# Editing an antibody Fv against a PcfK-like protein

The target, a PcfK-like protein or a domain of it: MIDKAIAKLTEEMMKTDDPAIRAIEEHLTKRCTSIAVAEKLLDPEKTLKGALDAMRTEAKKRIINGVGVIPPDEGFRIVEGYFGISEIKETKQEQDNINVLDLI

The starting Fv, with each chain numbered sequentially: VH: QVQLVQSGAEVKKPGSSVKVSCKASGYTFFFDFIHWVRQAPGQGLEWIGWIVPGLDLIEYNEKFKGKATITADESTNTAYMELSSLRSEDTAVYYCARQPIFGYPKYWGQGTLVTVSS VL: DIQMTQSPSTLSASVGDRVTITCRSSQSIDYGDYGNILEWYQQKPGKAPKLLIYKASTLQSGVPARFSGSGSGTEFTLTISSLQPDDFATYYCFQSLNTIATFGQGTKVEVK

Backbone model:
């Protein structure tokens, strides 16, 4: 199931050259360490494009309310909320401080 | 690869206007901040404003309101900054910079020299 | 608006020196658990600025480890632990917390 979720994400990423989609895919691949997470990522109604659009919708709200910068960690938190995985306990910790969002 | 390519140098007379372009290649900037920054000869960097084209949001440094007009054209992936009523103190290099909406201004254009002389 | 004040305006140094540049903001630029929203840029004559550090202390990918940033609230420093020939340049702090962005006036690091 984990391999199926990662394959789905990789396939969606390969349909575009958008660096933001690549960064989201890389984050979710590292996050996908359990069957519970994989099951959520396999939802056919949820896509990398949809996750990016969720980030952009939230960004617009914050900018209108006077926030001139949104940290990359906040962006990934929004993505995880979109897939419904933000409350699922991590089974393995990975420390990737900043490298993924440097690609954006 | 993300690149920002700006229009070439301009020589202008006082009282005229100039429009500097900033074209993104290798990436669509529609949902990014595109900043404009100037640097007068021998001087520091000065922020002019930004646009987020896909959100229809624009913000200016108060000093440049009425002087600078920032626009974008999604169909050509190009941002513009127009300076009106040019004076000699508007002589500067003008930069565009891309800030991803969840990030920091990392990518810069090469700069456009605008010279205002009588 | 948040004003940014750098010191010194000019700094003469030799290769191998430890260099420290300070930047003060007129009000706190703290963004809670995500730290301080302050960037450091390096600029060489005729070139566009290059991002060195973001969030006050996070090193941009590809920037040498001799560069570091520290500080919080209203006072920030950029440190070059052992100055190299490639480091003679002008350095700027930058903030963008409240949609209005501001540069410091710059610090030129030149050969002693």
């Amino acid at each position: 199931m984990i391999d199926k979720a990662i394959a789905k994400l990789t396939e969606e990423m390969m349909k575009t050259d958008d660096p933001a989609i690549r960064a989201i895919e890389e984050h979710l691949t590292k996050r996908c360490t359990s069957i519970a997470v994989a099951e959520k990522l396999l939802d056919p109604e949820k896509t990398l494009k949809g996750a990016l659009d969720a980030m952009r919708t939230e960004a617009k709200k914050r900018i209108i309310n006077g926030v001139g910068v949104i940290p990359p960690d906040e962006g990934f938190r929004i993505v995880e909320g979109y897939f419904g995985i933000s409350e699922i306990k991590e089974t393995k910790q990975e420390q990737d401080n900043i490298n993924v969002l440097d690609l954006i | 690869q993300v690149q920002l390519v700006q229009s070439g140098a301009e020589v202008k007379k006082p009282g005229s206007s100039v429009k500097v372009s900033c074209k993104a290649s290798g990436y669509t900037f529609f949902f990014d901040f595109i900043h404009w920054v100037r640097q007068a000869p021998g001087q520091g960097l000065e922020w002019i404003g930004w646009i987020v084209p896909g959100l229809d949001l624009i913000e200016y440094n108060e000093k440049f309101k009425g002087k600078a007009t920032i626009t974008a054209d999604e169909s050509t992936n190009t941002a513009y900054m127009e300076l009106s009523s040019l004076r000699s103190e508007d002589t500067a290099v003008y930069y565009c910079a891309r800030q991803p909406i969840f990030g920091y201004p990392k990518y810069w254009g090469q700069g456009t020299l605008v010279t205002v002389s009588s | 608006d948040i004003q940014m004040t750098q010191s010194p305006s000019t700094l003469s140094a030799s290769v191998g020196d430890r260099v420290t540049i300070t930047c003060r903001s007129s009000q706190s630029i703290d963004y809670g658990d995500y730290g301080n929203i302050l960037e450091w840029y390096q600029q060489k004559p005729g070139k566009a600025p290059k991002l060195l550090i973001y969030k006050a202390s996070t090193l941009q990918s590809g920037v040498p480890a001799r560069f570091s940033g520290s500080g919080s609230g209203t006072e920030f420093t950029l440190t070059i632990s052992s100055l190299q020939p490639d480091d003679f340049a002008t350095y700027y702090c930058f903030q963008s917390l409240n949609t209005i962005a501001t540069f410091g006036q710059g610090t030129k690091v030149e050969v002693k």

All structures and changes in binding described here are computed predictions, not measurements.

## CDR-H3 and the light-chain loops

The first trial edits the starting design, Y to I at heavy position 107, a CDR-H3 site with no steady target contact. Is this edit affinity-enhancing, affinity-reducing or neutral?

It is predicted to be neutral. Isoleucine makes no lasting contact either, and the starting sequence remains the working design.

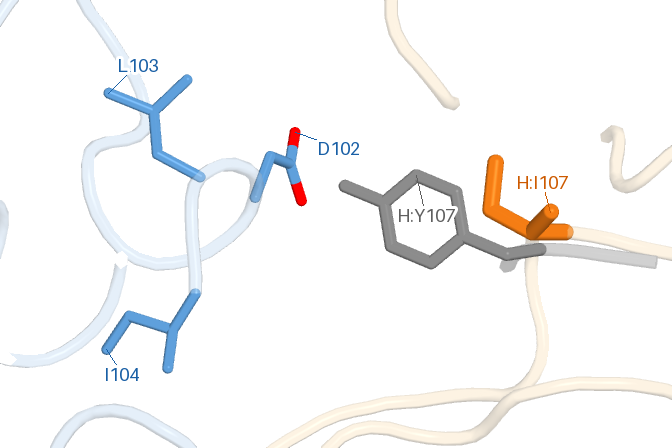
Y to I at heavy position 107, with the old side chain gray, the new one orange, and target D102, L103 and I104 blue. These views use one predicted model apiece and draw its polar contacts as dashes; the text follows the consensus of the predictions, so the two can differ.

Light T58, in CDR-L2, has no regular contact with the target. With T to F at position 58, does the variant retain less affinity than the working design?

No, it is predicted to retain about the same, and the edit is not kept. The ring finds no steady partner. Elsewhere, light Y34 gains a hydrogen bond to target R62 but leaves target D73, and light Y31 leaves target P71.

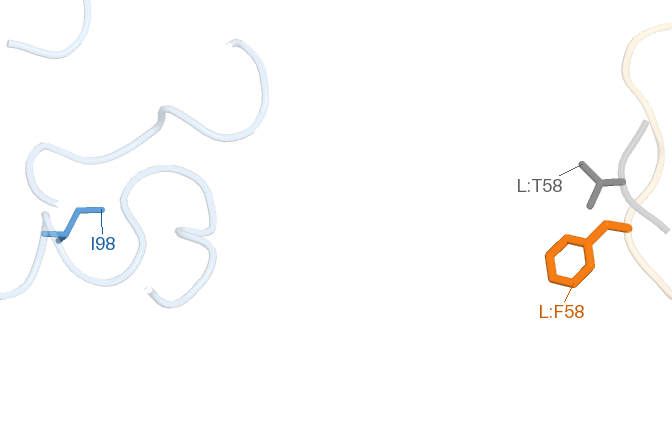
T to F at light position 58, with target I98.

Heavy F102, in CDR-H3, nestles among target M55, A59, I70, G75 and I78. Heavy P100 has no stable contact, and light Y31, in CDR-L1, rests on target P71. Is a variant with P to L at heavy position 100, F to Y at heavy position 102 and Y to M at light position 31 predicted to bind more strongly?

No, it appears to bind more weakly and is dropped. It cannot be placed reliably on the target. A hydroxyl may suit the nonpolar pocket poorly, or losing proline may loosen the loop, but no single edit can be blamed.

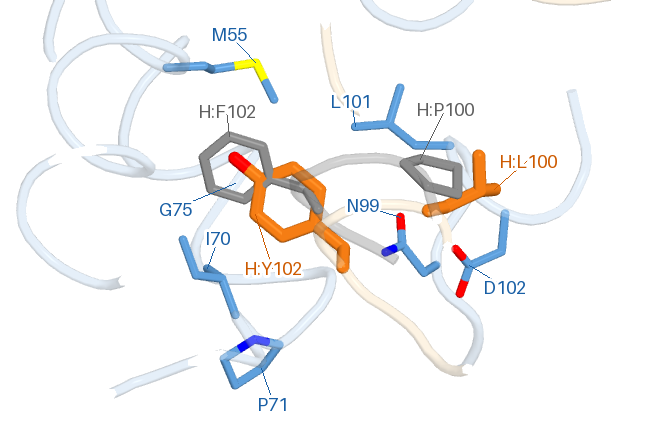
F to Y at heavy position 102 and P to L at heavy position 100, with target residues including M55, I70, P71 and G75.

Light S96, in CDR-L3, only grazes G68 and V69 in a target loop. Does S to F at position 96 gain or lose affinity?

It gains predicted affinity, and this variant becomes the working design. The ring lies against both residues, and its backbone hydrogen-bonds to that of target V69. Glycine leaves room for a close approach and valine offers a nonpolar surface, so phenylalanine probably fills space that serine left open. Heavy L55 and L57 also add contacts with target K60, while light Y34 leaves target D73.

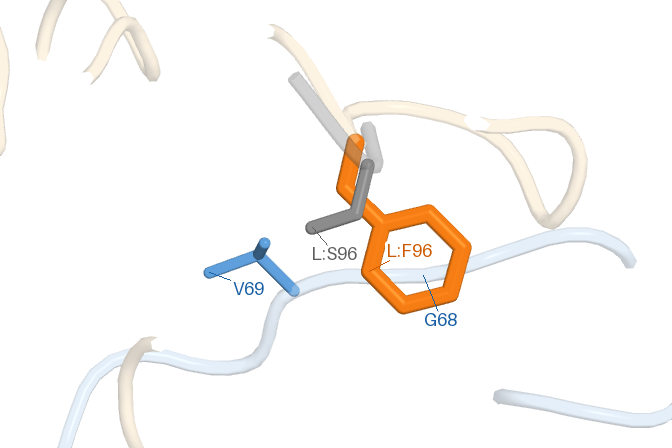
S to F at light position 96, with target G68 and V69.

Next door, light L97 shares a backbone-to-backbone hydrogen bond with target G68. Before L to Y at position 97 goes on an order sheet, does it hurt binding?

No, it is essentially neutral in the prediction, so leucine stays for now. Tyrosine keeps the same bond, which uses no side-chain atoms.

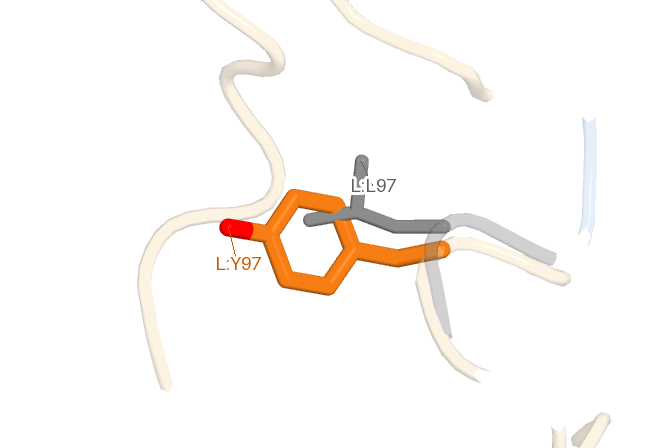
L to Y at light position 97, with no target residue close enough to draw.

## The heavy-chain loops

Heavy L55, in CDR-H2, leans on K60 in a target helix and forms a backbone hydrogen bond with it. How should L to F at position 55 be classed: enhancing, reducing or neutral?

It is predicted to enhance affinity and is carried forward. Phenylalanine spreads across target R56, K60 and I63, although the hydrogen bond goes and heavy L57 leaves target K60. Arginine and lysine have long hydrocarbon stems, which a broad ring probably covers better than leucine does.

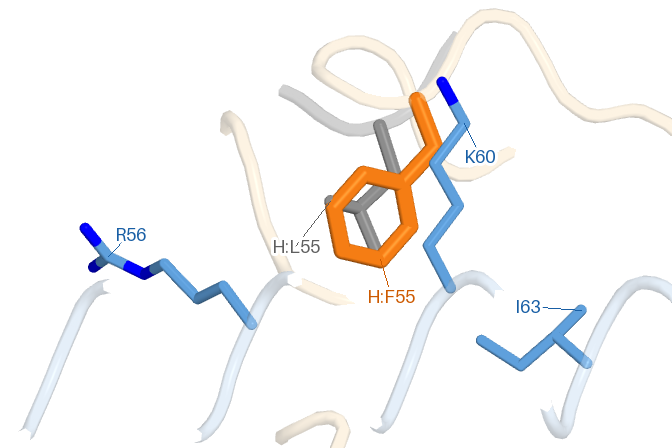
L to F at heavy position 55, with target R56, K60 and I63.

The adjacent heavy G54 has no persistent target contact. Does G to E at position 54 leave less affinity than the working design has?

Yes, predicted affinity falls, so glycine stays. The loss comes despite a new salt bridge to target R56. An exposed charge pair often barely repays the water it displaces, and this loop may need a backbone shape that glycine adopts most easily.

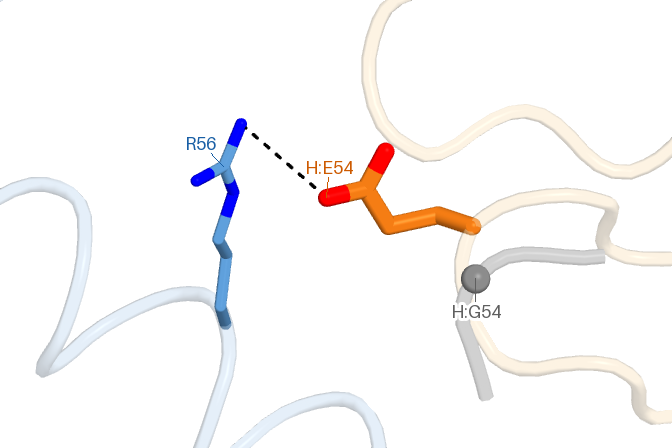
G to E at heavy position 54, with target R56.

In CDR-H1, heavy F31 lies against target R56, while heavy F29, like heavy G54, lacks a steady partner. Are three heavy edits together, F to Y at position 29, F to L at position 31 and G to E at position 54, predicted to strengthen binding?

No, binding appears weaker, and the set is discarded. Heavy L31 and E54 both touch target R56, the glutamate again forming a salt bridge, while heavy Y29 stays unengaged. The glutamate is unfavorable alone, but this trial cannot apportion the loss.

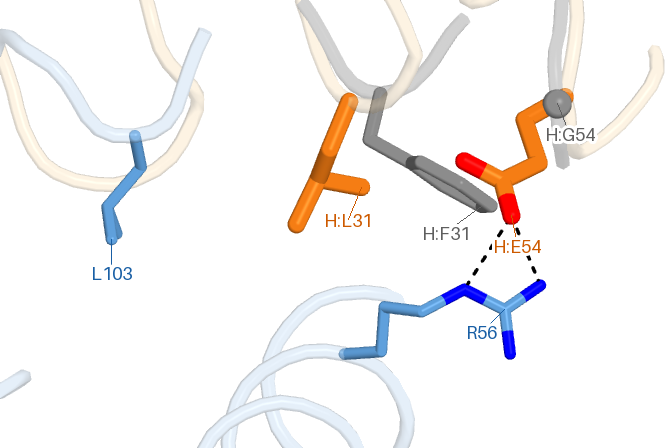
F to L at heavy position 31 and G to E at heavy position 54, with target R56 and L103.

Heavy Q99, in CDR-H3, brushes target G68 and V69. Is affinity gained or lost with Q to T at position 99?

Predicted affinity is lost, and glutamine is retained. Threonine has no steady contact, though heavy I101 gains a backbone hydrogen bond to target I70. The shorter, branched side chain may fail to reach the target loop or may support CDR-H3 less well.

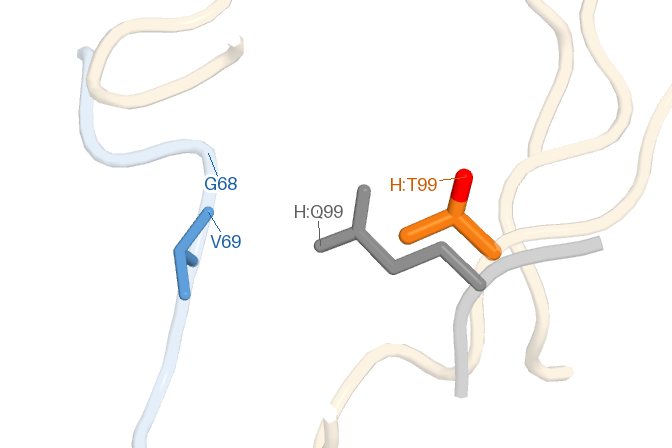
Q to T at heavy position 99, with target G68 and V69.

Heavy F29 has no consistent hold on the target. Would ordering F to Y at position 29 on its own hurt binding?

No, the predicted effect is essentially neutral, and the working design stands. Tyrosine stays unengaged, while heavy Y27 picks up a hydrogen bond to target D18. This edit is therefore an unlikely cause of the earlier combination's loss.

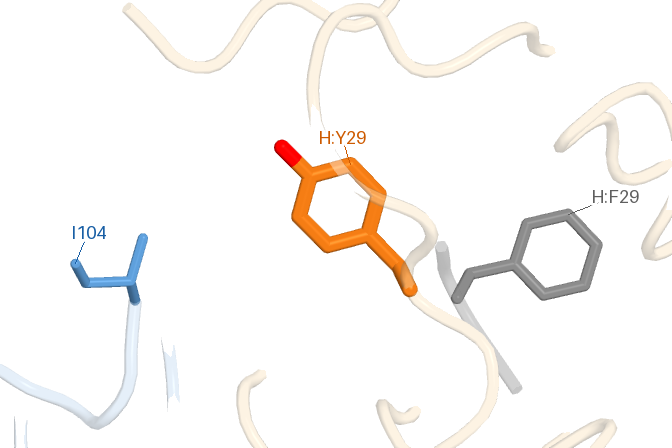
F to Y at heavy position 29, with target I104.

## Along the target's glycine-rich loop

Heavy F33, in CDR-H1, contacts target I63 and G68. Light L97 has its backbone bond to target G68, and light N98 skims target G66 and G68. Is the combination of F to Y at heavy position 33, L to Y at light position 97 and N to S at light position 98 enhancing, reducing or neutral?

It is affinity-enhancing in the prediction, and all three edits join the working design. Heavy Y33 keeps target I63 but not G68, light Y97 keeps the backbone bond, and light S98 lightly touches target G66, V67 and G68. Light T99 gains a backbone-to-backbone hydrogen bond with target G66, suggesting that CDR-L3 sits more snugly. The edit at light position 97 was neutral alone, but neither of the others is isolated, so the credit belongs to the set.

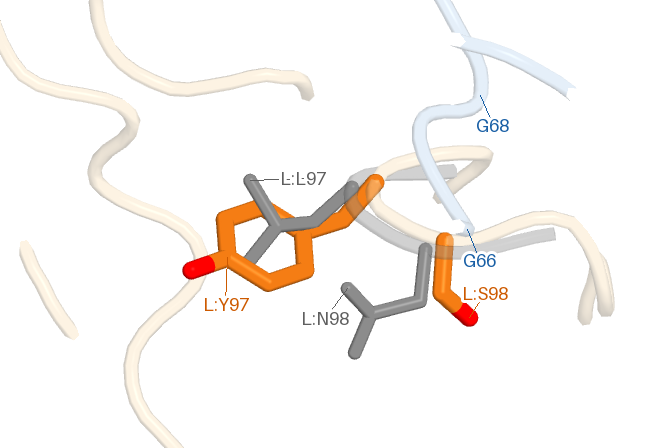
L to Y at light position 97 and N to S at light position 98, with target G66 and G68.

Heavy G103, in CDR-H3, pairs its backbone with that of target I70. Does the variant with G to Y at position 103 retain less affinity?

Yes, it is predicted to retain far less and is set aside. The backbone bond survives and the ring reaches target V69, but heavy Y104 loses its own contact with that valine. New hydrogen bonds from heavy Y33 to target G68 and from light Y31 to target R62 do not compensate. The bulky ring probably crowds or strains a loop that fits closely with glycine.

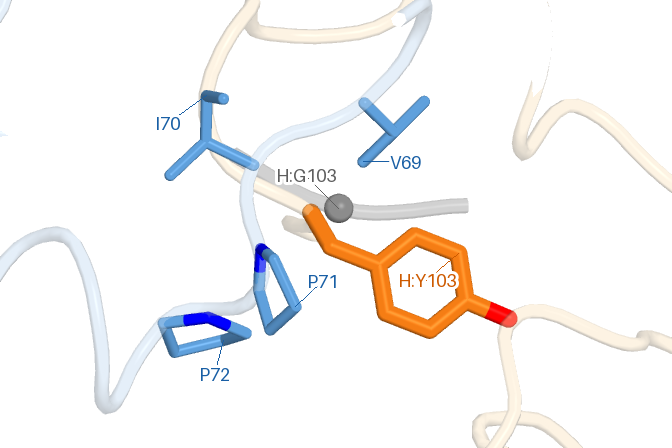
G to Y at heavy position 103, with target V69, I70, P71 and P72.

## The target's helices and the periphery

Heavy F31 rests on target R56. Is F to L at position 31, by itself, predicted to bind more strongly?

No, it appears to bind more weakly, so phenylalanine remains. Leucine still touches the arginine, but it probably misses the cation–π attraction between an aromatic face and that flat, positively charged group.

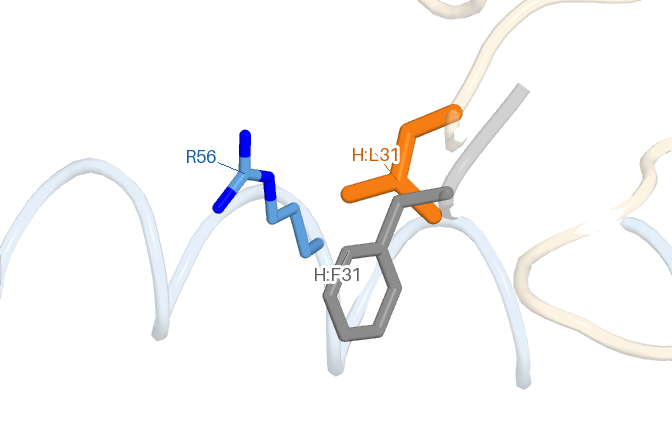
F to L at heavy position 31, with target R56.

Heavy F55 now covers target R56, A59, K60 and I63. Does F to L at position 55 gain or lose affinity?

It loses a great deal of predicted affinity and is not adopted. Leucine touches target R56 and K60 and recovers the backbone hydrogen bond, but gives up target A59 and I63. Heavy L57 also trades target I64 for K60. Broad coverage of this helix seems to matter more than that bond.

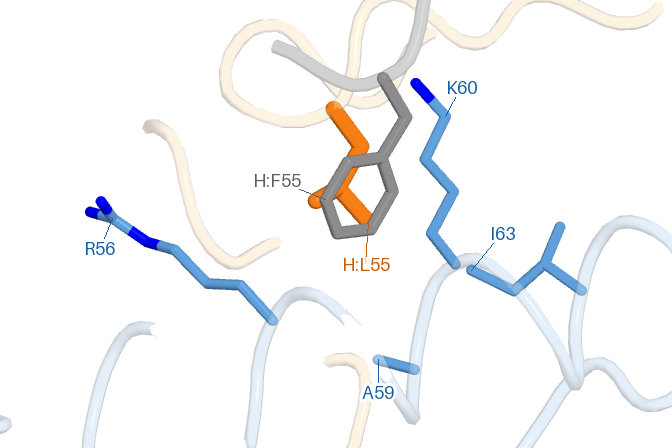
F to L at heavy position 55, with target R56, A59, K60 and I63.

Light Q60, in CDR-L2, has no lasting target contact. If Q to E at position 60 goes on the order sheet, does binding suffer?

No, predicted binding is about the same, and glutamine stays. The added charge finds no steady partner, and light Y34 regains target D73 without evident benefit.

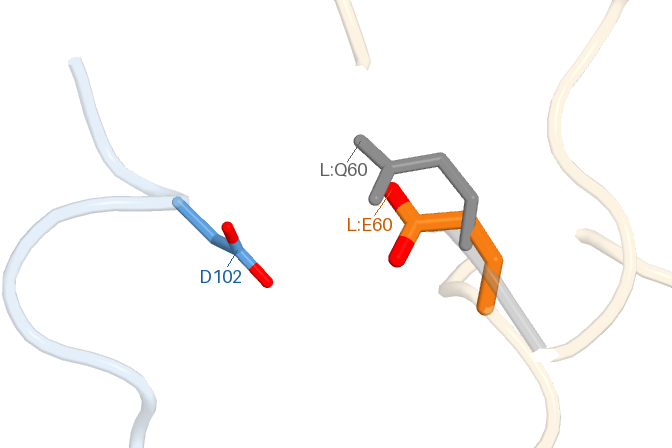
Q to E at light position 60, with target D102.

Heavy F31 still has target R56 as its partner. Is F to W at position 31 enhancing, reducing or neutral?

The prediction is neutral, leaving the working design unchanged. Tryptophan lies against the same arginine. Taken with the leucine result, this suggests that an aromatic face matters and extra size adds little.

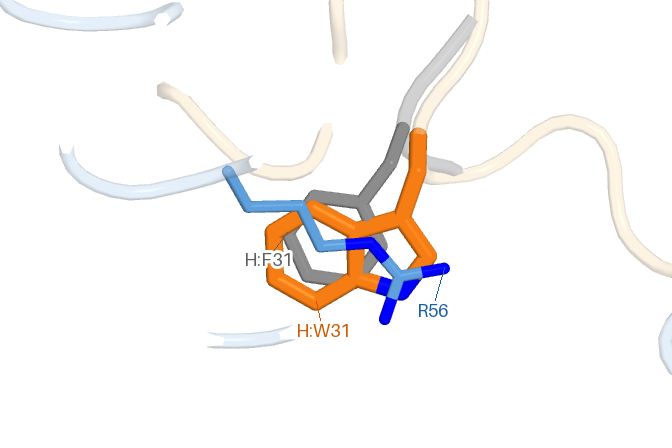
F to W at heavy position 31, with target R56.

Heavy F55 spans target R56, A59, K60 and I63. With F to Y at position 55, is less affinity retained?

No, predicted affinity is about the same, and phenylalanine is kept. Tyrosine holds target K60 and I63, loses A59 and hydrogen-bonds to the backbone of R56. Heavy R98 and Y107 also reach target I104. Either ring seems to supply the coverage that leucine lacks.

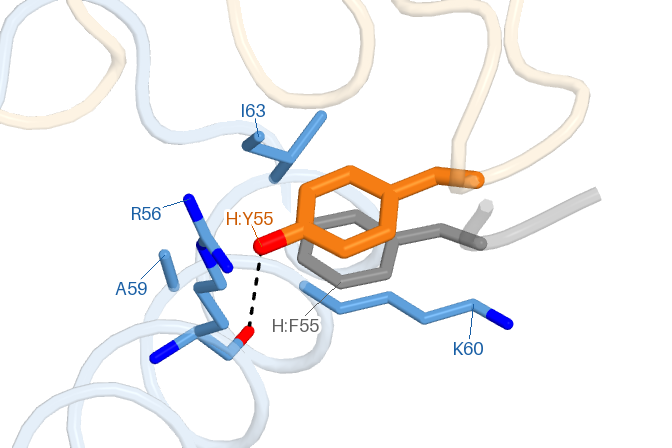
F to Y at heavy position 55, with target R56, A59, K60 and I63.

Heavy F102 occupies the pocket lined by target M55, A59, I70, G75 and I78. Is F to R at position 102 predicted to bind more strongly?

No, it appears to bind far more weakly and is dropped. No trustworthy bound arrangement emerges. The likely cost is twofold: losing the ring's fit and bringing a charge into nonpolar surroundings.

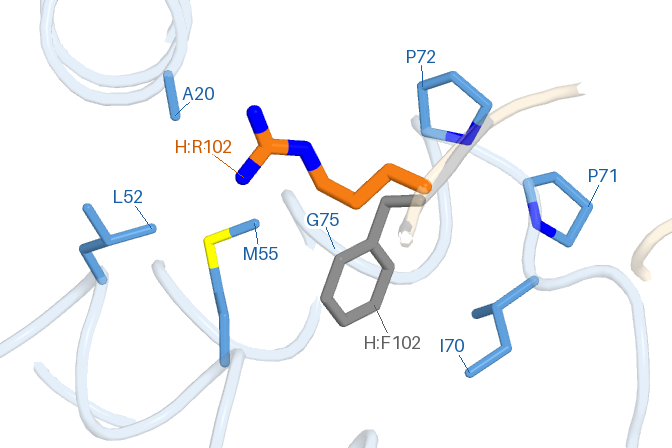
F to R at heavy position 102, overlaid on the working design's pose, with target residues including L52, M55, I70 and G75.

## What this target wants from a binder

The best design overall is the working design established in the eleventh trial: VH: QVQLVQSGAEVKKPGSSVKVSCKASGYTFFFDYIHWVRQAPGQGLEWIGWIVPGFDLIEYNEKFKGKATITADESTNTAYMELSSLRSEDTAVYYCARQPIFGYPKYWGQGTLVTVSS VL: DIQMTQSPSTLSASVGDRVTITCRSSQSIDYGDYGNILEWYQQKPGKAPKLLIYKASTLQSGVPARFSGSGSGTEFTLTISSLQPDDFATYYCFQFYSTIATFGQGTKVEVK

It carries F to Y at heavy position 33, L to F at heavy position 55, S to F at light position 96, L to Y at light position 97 and N to S at light position 98. It is predicted to bind far better than the start, with a confidently modelled interface.

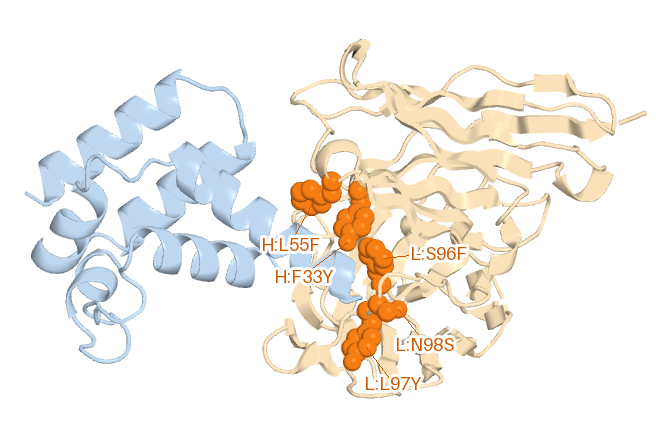
The whole final complex, with the target pale blue, the binder pale orange and the side chains that differ from the start as orange spheres.

On the target's helices, the predictions favor aromatic and nonpolar side chains. Heavy position 102 wants phenylalanine in the pocket around target M55, I70 and I78. Heavy position 55 wants phenylalanine or tyrosine across the stretch from target R56 to I63, and heavy position 31 wants phenylalanine or tryptophan against target R56. Heavy Y33, W50, L57 and I101 surround target I63.

Along the target loop from G66 to I70, they favor close backbone pairing through light F96, Y97 and T99 and heavy G103, with the ring of light F96 covering target G68 and V69. Edits at heavy positions 29 and 107 and light positions 58 and 60 make little predicted difference.

The predictions disfavor arginine at heavy position 102, leucine at heavy positions 31 and 55, threonine in place of heavy Q99, and the replacements tried for heavy G54 and G103, even when these bring a new salt bridge or extra hydrogen bonds.